# A nanobody against an AbrB/MazE/SpoVT family protein

## The starting design

The starting design was a 124-residue nanobody (VHH) set against an AbrB/MazE/SpoVT family DNA-binding domain-containing protein from the TACK group. All structures and binding effects described here came from computational prediction, with no laboratory measurement.

Target sequence: MREIPVRKVEKTIRIPKDINEKIKALGLKKEIKYMRKELIDCPLYKREVSPIYCLVCPYFLRRIKGVIHCKYDG

Starting nanobody: QVQLVESGGGLVQAGDSLRLACAASGITDSIDTMGWFRQAPGKEREYIARIYTGNGRTYYADSVKGRYTISRDNAKNTAYLQMNSLKPEDTANYYCAAVVIDEDDSNLDIEYYWGQGTQVTVSS

Here is the predicted structure of the unmutated complex.
Amino acid sequence: MREIPVRKVEKTIRIPKDINEKIKALGLKKEIKYMRKELIDCPLYKREVSPIYCLVCPYFLRRIKGVIHCKYDG
Amino acid sequence: QVQLVESGGGLVQAGDSLRLACAASGITDSIDTMGWFRQAPGKEREYIARIYTGNGRTYYADSVKGRYTISRDNAKNTAYLQMNSLKPEDTANYYCAAVVIDEDDSNLDIEYYWGQGTQVTVSS
């Protein structure tokens, strides 16, 4: 299990259309309100992404005190 | 801690219906939503349905909308997934999830609890 700190940023982070459509269909608007200006170093994508990706990610376990716990092992 | 046990999977024919159940135990009064994911062979796990425990609102992925219905029995802390008009492409391992959300002025904590999965196989 990896512990991935969430970083606050000044700019709103763009979310790909396919992820955004899943968020809308599943009614996750409350959760993303807090994540629109945040980034994580994602071990799966090997780059900075929004933690919104984690809400529909199969490797997501929890977000506790600004830290994402992720099951990705690669 | 929350523990989840799925049941109701099996082998059915295309066009059949099947009802899955997910019984929650442990510290269940903190659960904000219950929901279902599925994972077909060689594919990523897909979030397909969720229900809010407080107000009973339901949400569905487009892939199952109109065919699947999620519901909840508050007295039993159990969520159900009614699956109608099943197709071979619905073949998957179905996982129940419970989500605990704790929100304050400066923080949002989210925890997912997962069941072990129940297999649904739909033959043509």

Numbering runs sequentially along each chain, without an antibody scheme. The binder's CDR3 loop made most of the contacts, with residues 108 to 112 lying along the target's L61 to K65 and forming backbone hydrogen bonds. Binder I101, E103 and L108 rested on the target helix bearing E31 and Y34, while framework Y47 and CDR2 R50 covered target L26. Each round modified the parent sequence, meaning the best design up to that point.

## The rim of the interface

Round 1 substituted N to I at position 107, where the CDR3 asparagine grazed target K65 and G66. Predicted affinity decreased. The variant had no reliable placement on the target, so contacts could not explain the result, though isoleucine may suit this polar rim poorly.

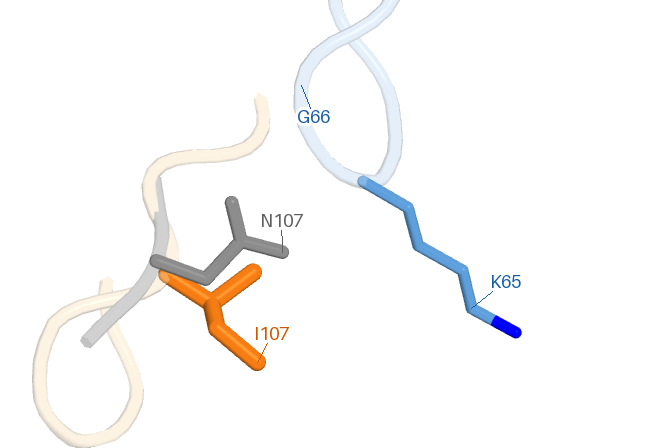
N to I at position 107 near target K65 and G66, with the old side chain gray, the new one orange and target residues blue. Each close-up shows one of several predicted models, with close polar atoms joined by dashes; the discussion ignores those that don't recur across predictions.

Round 2 tried Y to R at position 52, a CDR2 residue in faint contact with target G27. The variant was predicted to bind much more tightly and became the parent sequence. R52 hydrogen-bonded to the G27 backbone, and binder Y112 gained packing on target L55. Arginine's reach probably helped, and its charge may have offset binder D32 and E103, now close to the similarly acidic target E31.

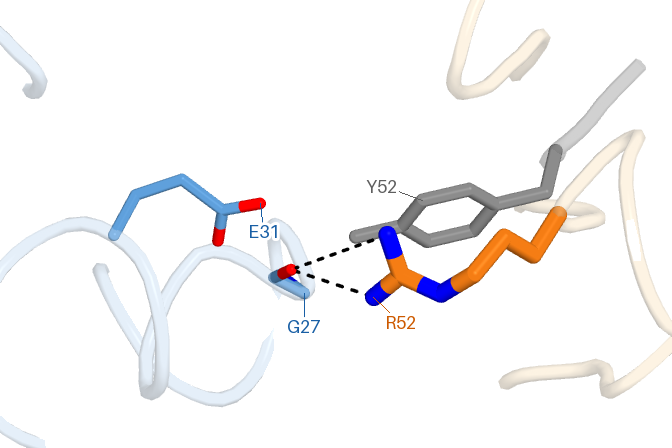
Y to R at position 52, with target G27 and E31.

## CDR3 between the target's helix and strand

Round 3 combined N to D at position 107 with L to I at position 108. N107 had brushed target K65, while L108 packed on target E31, Y34 and M35 and hydrogen-bonded to R63 through its backbone. The pair was superior by the score, and both substitutions were carried forward. D107 formed a salt bridge with target R63, despite lying near acidic E38, and I108 kept the leucine's contacts except M35. The bridge was a plausible cause, but neither change was tested alone.

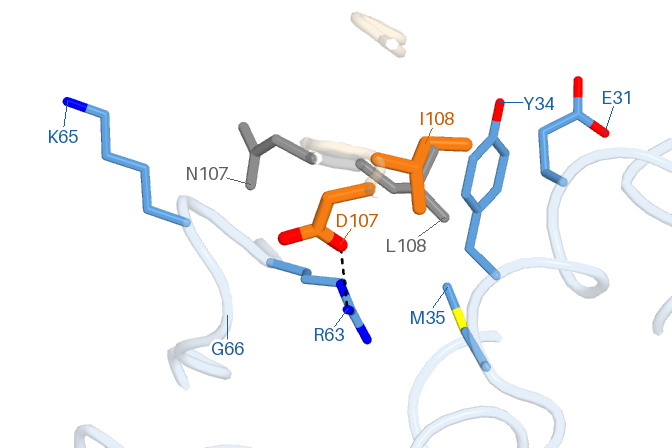
N to D at position 107 and L to I at position 108, with target E31, Y34, M35 and R63.

Round 4 changed I to W at position 108, which packed on target E31 and Y34. Predicted affinity fell sharply. Tryptophan made the same contacts, but the backbone of binder D104 lost its hydrogen bond to target Y34, suggesting that the large ring disturbed the loop.

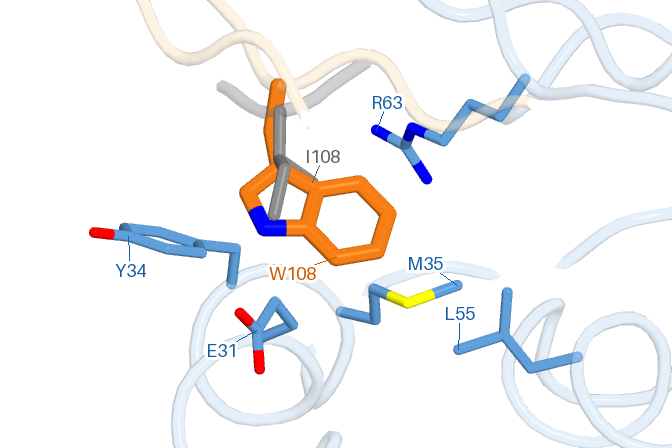
I to W at position 108, with target E31, Y34 and R63.

Round 5 paired I to L at position 101, which rested on target E31, with D to W at position 107, the partner of target R63. This design was predicted to bind more weakly. L101 added target L28, and W107 spread over target V6, K8, K65 and G66. Binder D104 and D109 gained salt bridges to K65, but these apparently did not repay the lost R63 bridge and the lost bond from D104 to target Y34.

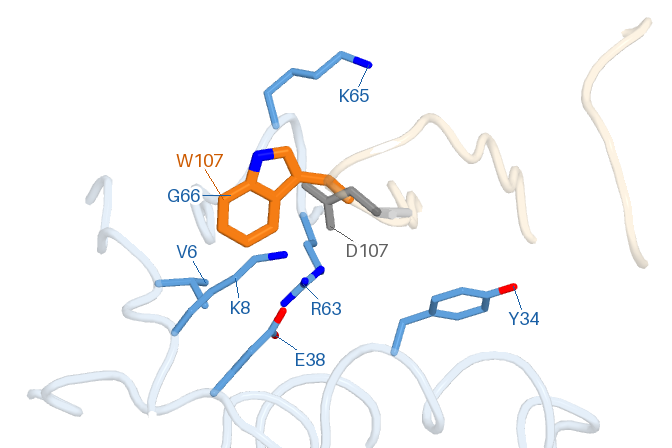
D to W at position 107, with target V6, K8, R63, K65 and G66.

Round 6 made R to A at position 50 and I to G at position 108. R50 now bonded to the backbone of target A25 and packed on L26, and I108 leaned on target E31 and Y34. The result was far inferior by the score. A50 hardly reached the target, G108 offered only a backbone bond to Y34, and binder E103 stopped packing on that ring. Removing side-chain packing at both sites probably hurt, in unknown shares.

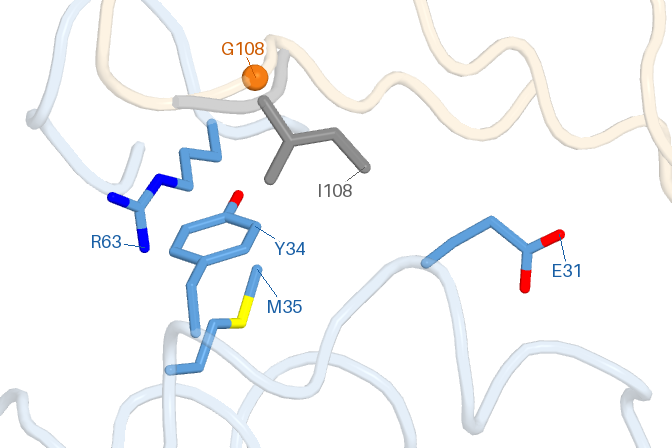
I to G at position 108, with target E31, Y34, M35 and R63.

Round 7 introduced I to N at position 101 and D to M at position 107, replacing the residues that met target E31 and R63, respectively. Predicted affinity decreased greatly. No dependable pose emerged, so blaming the lost packing or the lost charge would be conjecture.

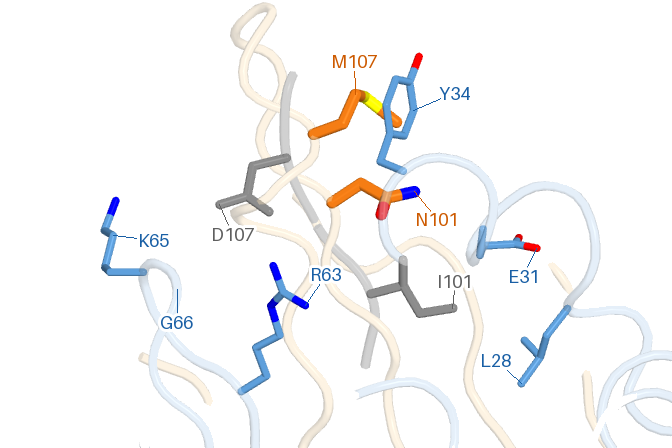
I to N at position 101 and D to M at position 107, with target E31, Y34 and R63.

Round 8 joined E to H at position 103 with I to W at position 110. E103 packed on and hydrogen-bonded to target Y34, while I110 touched target L55 and paired backbones with R63. The variant was predicted to bind far more weakly. H103 had no lasting contact, and W110 added target E31 and F60. The pose shifted, pulling binder Y47 and R50 off target A25, perhaps because of the added bulk, the lost Y34 anchor or both.

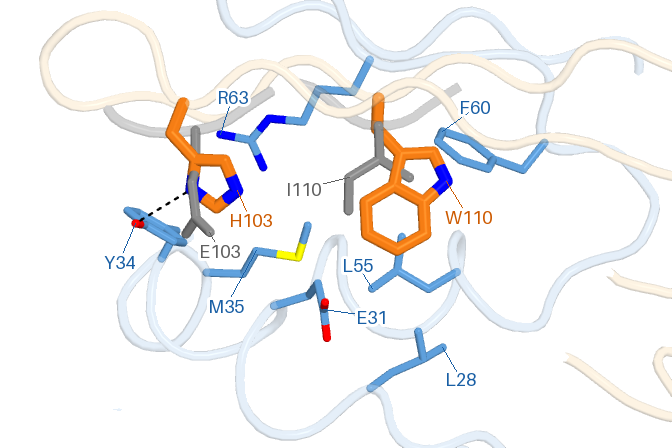
E to H at position 103 and I to W at position 110, with target E31, Y34, L55 and F60.

## The A25 and L26 patch and the CDR3 backbone

Round 9 substituted Y to E at position 59, a CDR2 residue resting on target A25. A large decrease in predicted affinity followed. E59 touched target K22, A25 and L26, but binder Y47 lost its packing on A25 and L26, and binder R50 bonded to target L55 instead of A25. A charge on this nonpolar patch likely upset the arrangement.

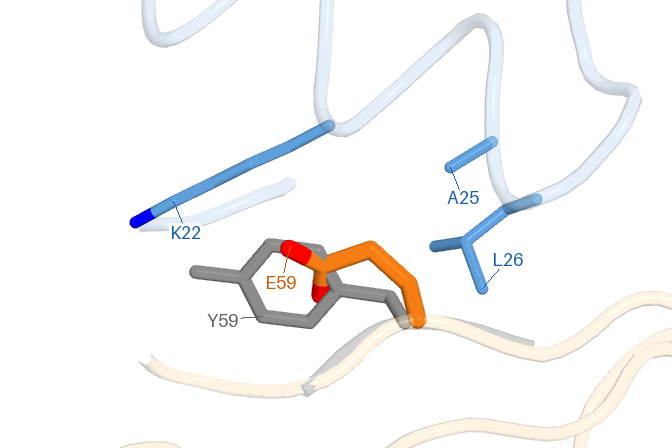
Y to E at position 59, with target K22, A25 and L26 and the old binder laid onto the new pose.

Round 10 tested D to V at position 104 and D to G at position 109. The D104 backbone bonded to target Y34, and D109 packed on target I64 and bonded to the K65 backbone. The pair was inferior by the score. V104 made no stable contact and G109 only skimmed target R63, so losses at either site could have been responsible.

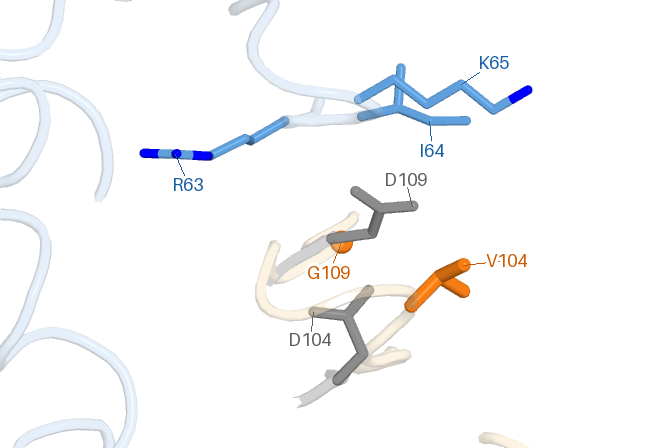
D to V at position 104 and D to G at position 109, with target R63, I64 and K65.

Round 11 changed R to T at position 50, which contacted target A25 and L26. Predicted affinity stayed about level, and the parent sequence was kept. T50 bonded to the backbone of target L26, binder Y47 took over the bond to A25, and binder R52 formed a salt bridge with target E31. Neighbors seemed able to compensate for the shorter side chain.

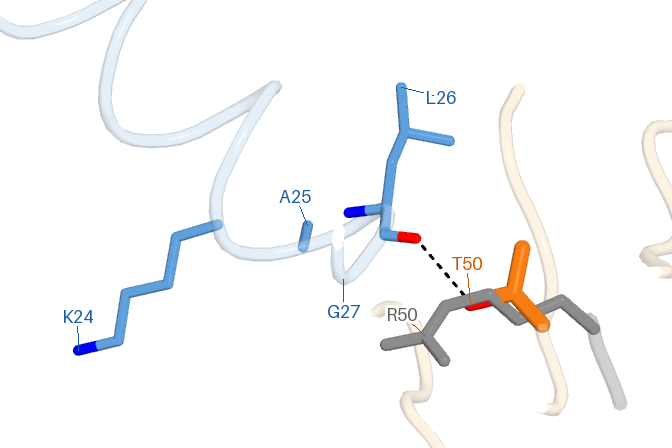
R to T at position 50, with target A25, L26 and G27.

Round 12 made I to P at position 110, the residue touching target L55 and paired with the R63 backbone. The design was predicted to bind much more weakly. Its pose was uncertain, but proline lacks an amide hydrogen and restricts the backbone, which could have broken the pairing.

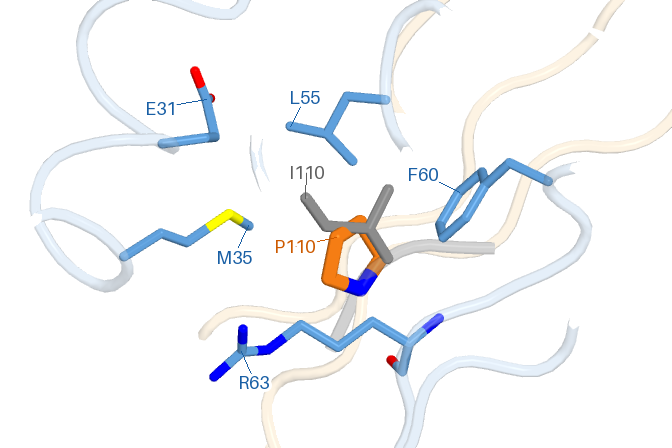
I to P at position 110, with target L55, F60 and R63 and the variant laid onto the earlier design's pose.

Round 13 combined Y to S at position 59, over target A25, with Y to F at position 112. Y112 packed on target L55 and F60 and bonded to the backbones of L55 and L61. Predicted affinity decreased. S59 lost steady contact, and F112 kept only F60. Phenylalanine's missing hydroxyl probably cost the L55 bond, although the serine may also have contributed to the decline.

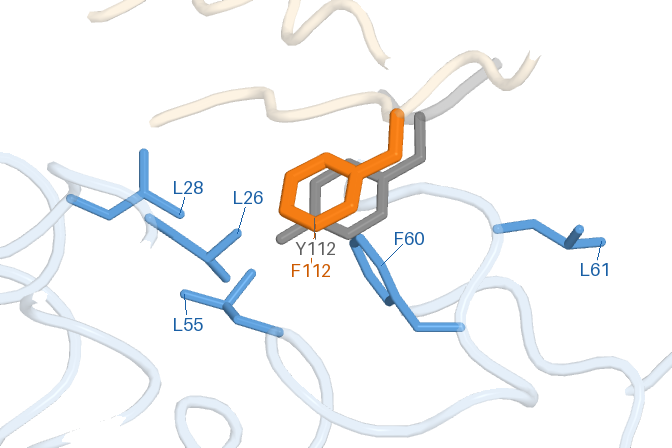
Y to F at position 112, with target L55, F60 and L61.

## CDR3 beside Y34 and R62

Round 14 paired S to Y at position 106, which lightly touched target Y34, with I to L at position 110, against target L55 and R63. By the score, this variant was inferior. Y106 remained marginal, while L110 kept the isoleucine's contacts and added target F60. The contacts offered no clear explanation.

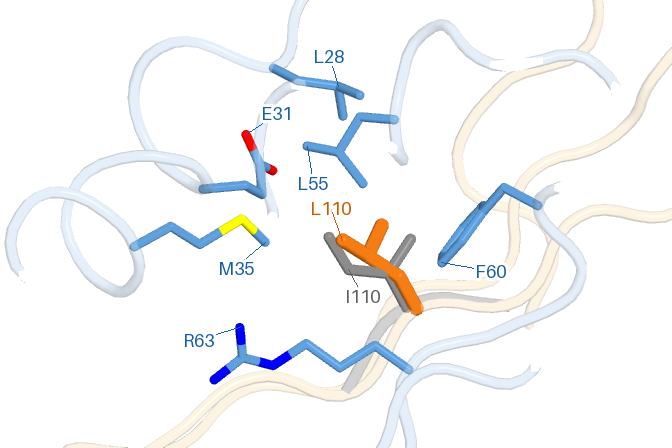
I to L at position 110, with target L55, F60 and R63.

Round 15 tried S to K at position 106, beside target Y34, and E to A at position 111, which packed on and formed a salt bridge with target R62. The design was predicted to bind more tightly, and both substitutions entered the parent sequence. K106 still only brushed Y34, and A111 barely reached target L61 and R62. The bridge was thus dispensable in this pairing. Contacts did not explain the gain, though making an acidic loop less negative may have helped near target E31 and E38.

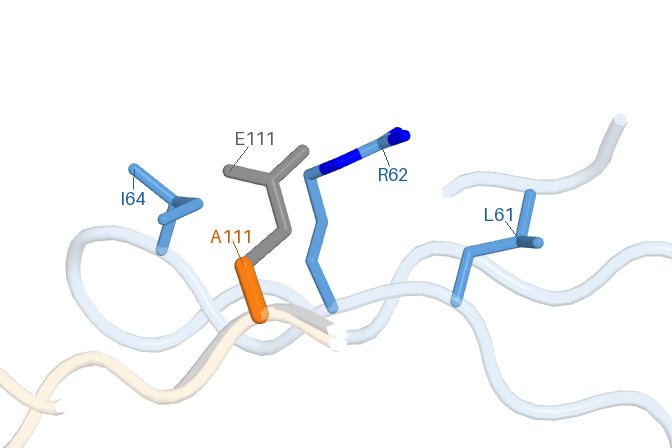
E to A at position 111, with target L61, R62 and I64.

## The target's turn at G27

Round 16 substituted T to H at position 33, a CDR1 residue without lasting target contact. Predicted affinity was essentially unchanged, so the parent sequence stood. H33 bonded to the backbone of target L26 and packed on L28, while binder R50 gained contacts with target K24 and G27. The cost of shedding water from these polar groups may have canceled any benefit.

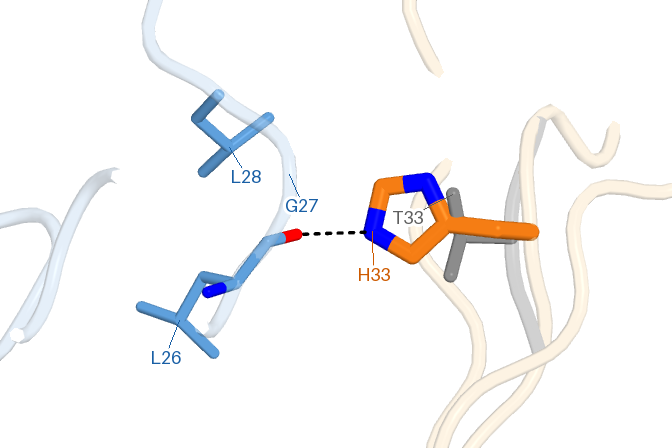
T to H at position 33, with target L26, G27 and L28.

Round 17 made T to H at position 33 together with T to I at position 53. Neither threonine steadily touched the target. The variant was comparable by the score and was not adopted. H33 again bonded to target L26, and I53 stayed out of contact, which probably explained its lack of effect.

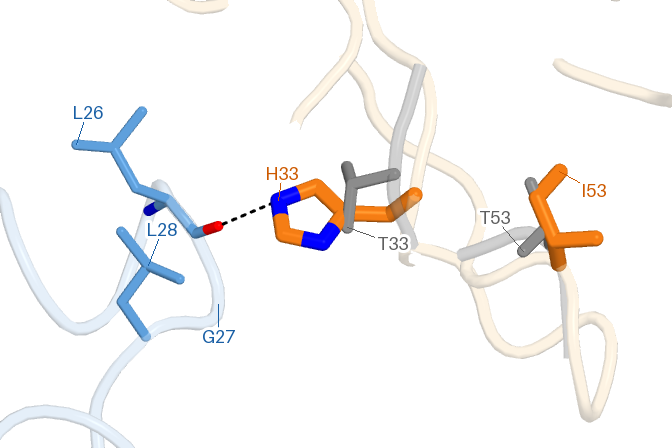
T to H at position 33 and T to I at position 53, with target L26, G27 and L28.

## CDR3 at R63 and F60

Round 18 combined D to P at position 107, the partner of target R63, with Y to R at position 112, which lay on target L55 and F60. Predicted affinity dropped steeply. R112 kept the hydrogen bonds and added one to target C57, but stopped packing on L55. P107 touched target Y34 and R63 without a salt bridge, and binder E103 and D104 both lost Y34. Proline may have reshaped the loop, though the substitutions could not be separated.

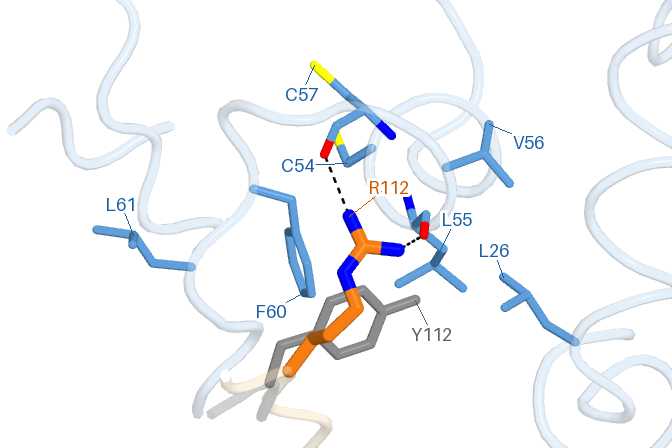
Y to R at position 112, with target L55, C57, F60 and L61.

## What the target favors

The best design came from round 15 and was predicted to bind much more tightly than the start, with a confidently modeled interface. It carried R52, K106, D107, I108 and A111.

Best design: QVQLVESGGGLVQAGDSLRLACAASGITDSIDTMGWFRQAPGKEREYIARIRTGNGRTYYADSVKGRYTISRDNAKNTAYLQMNSLKPEDTANYYCAAVVIDEDDKDIDIAYYWGQGTQVTVSS

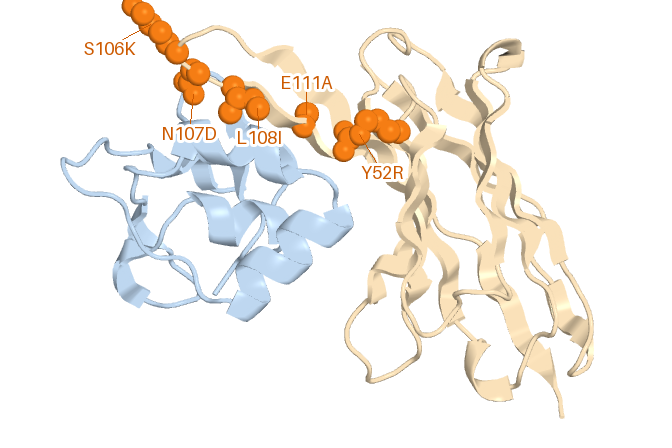
The final complex, with the target pale blue, the binder pale orange and side chains that differ from the start as orange spheres.

The predictions favored a CDR3 backbone paired with target L61 and R63 through binder positions 112 and 110. The preferred side chains were isoleucine at 110 and tyrosine at 112 against target L55, a medium-sized aliphatic residue at 108 against target E31 and Y34, and aspartate at 107 facing target R63. Binder I101, E103, D104 and D109 also looked worth keeping, although much of the CDR3 evidence came from paired substitutions.

Outside CDR3, arginine at 52 beside target G27 gave the clearest predicted gain, and binder Y47 and Y59 covered the target's A25 and L26 patch. Positions 33, 50 and 53 tolerated some change, and the salt bridge to target R62 appeared optional. The predictions argued against tryptophan at 108, proline at 110, glutamate at 59 and hydrophobic residues at 107. Extra contacts alone did not ensure higher predicted affinity, especially when the binder's hold on target Y34 or A25 loosened.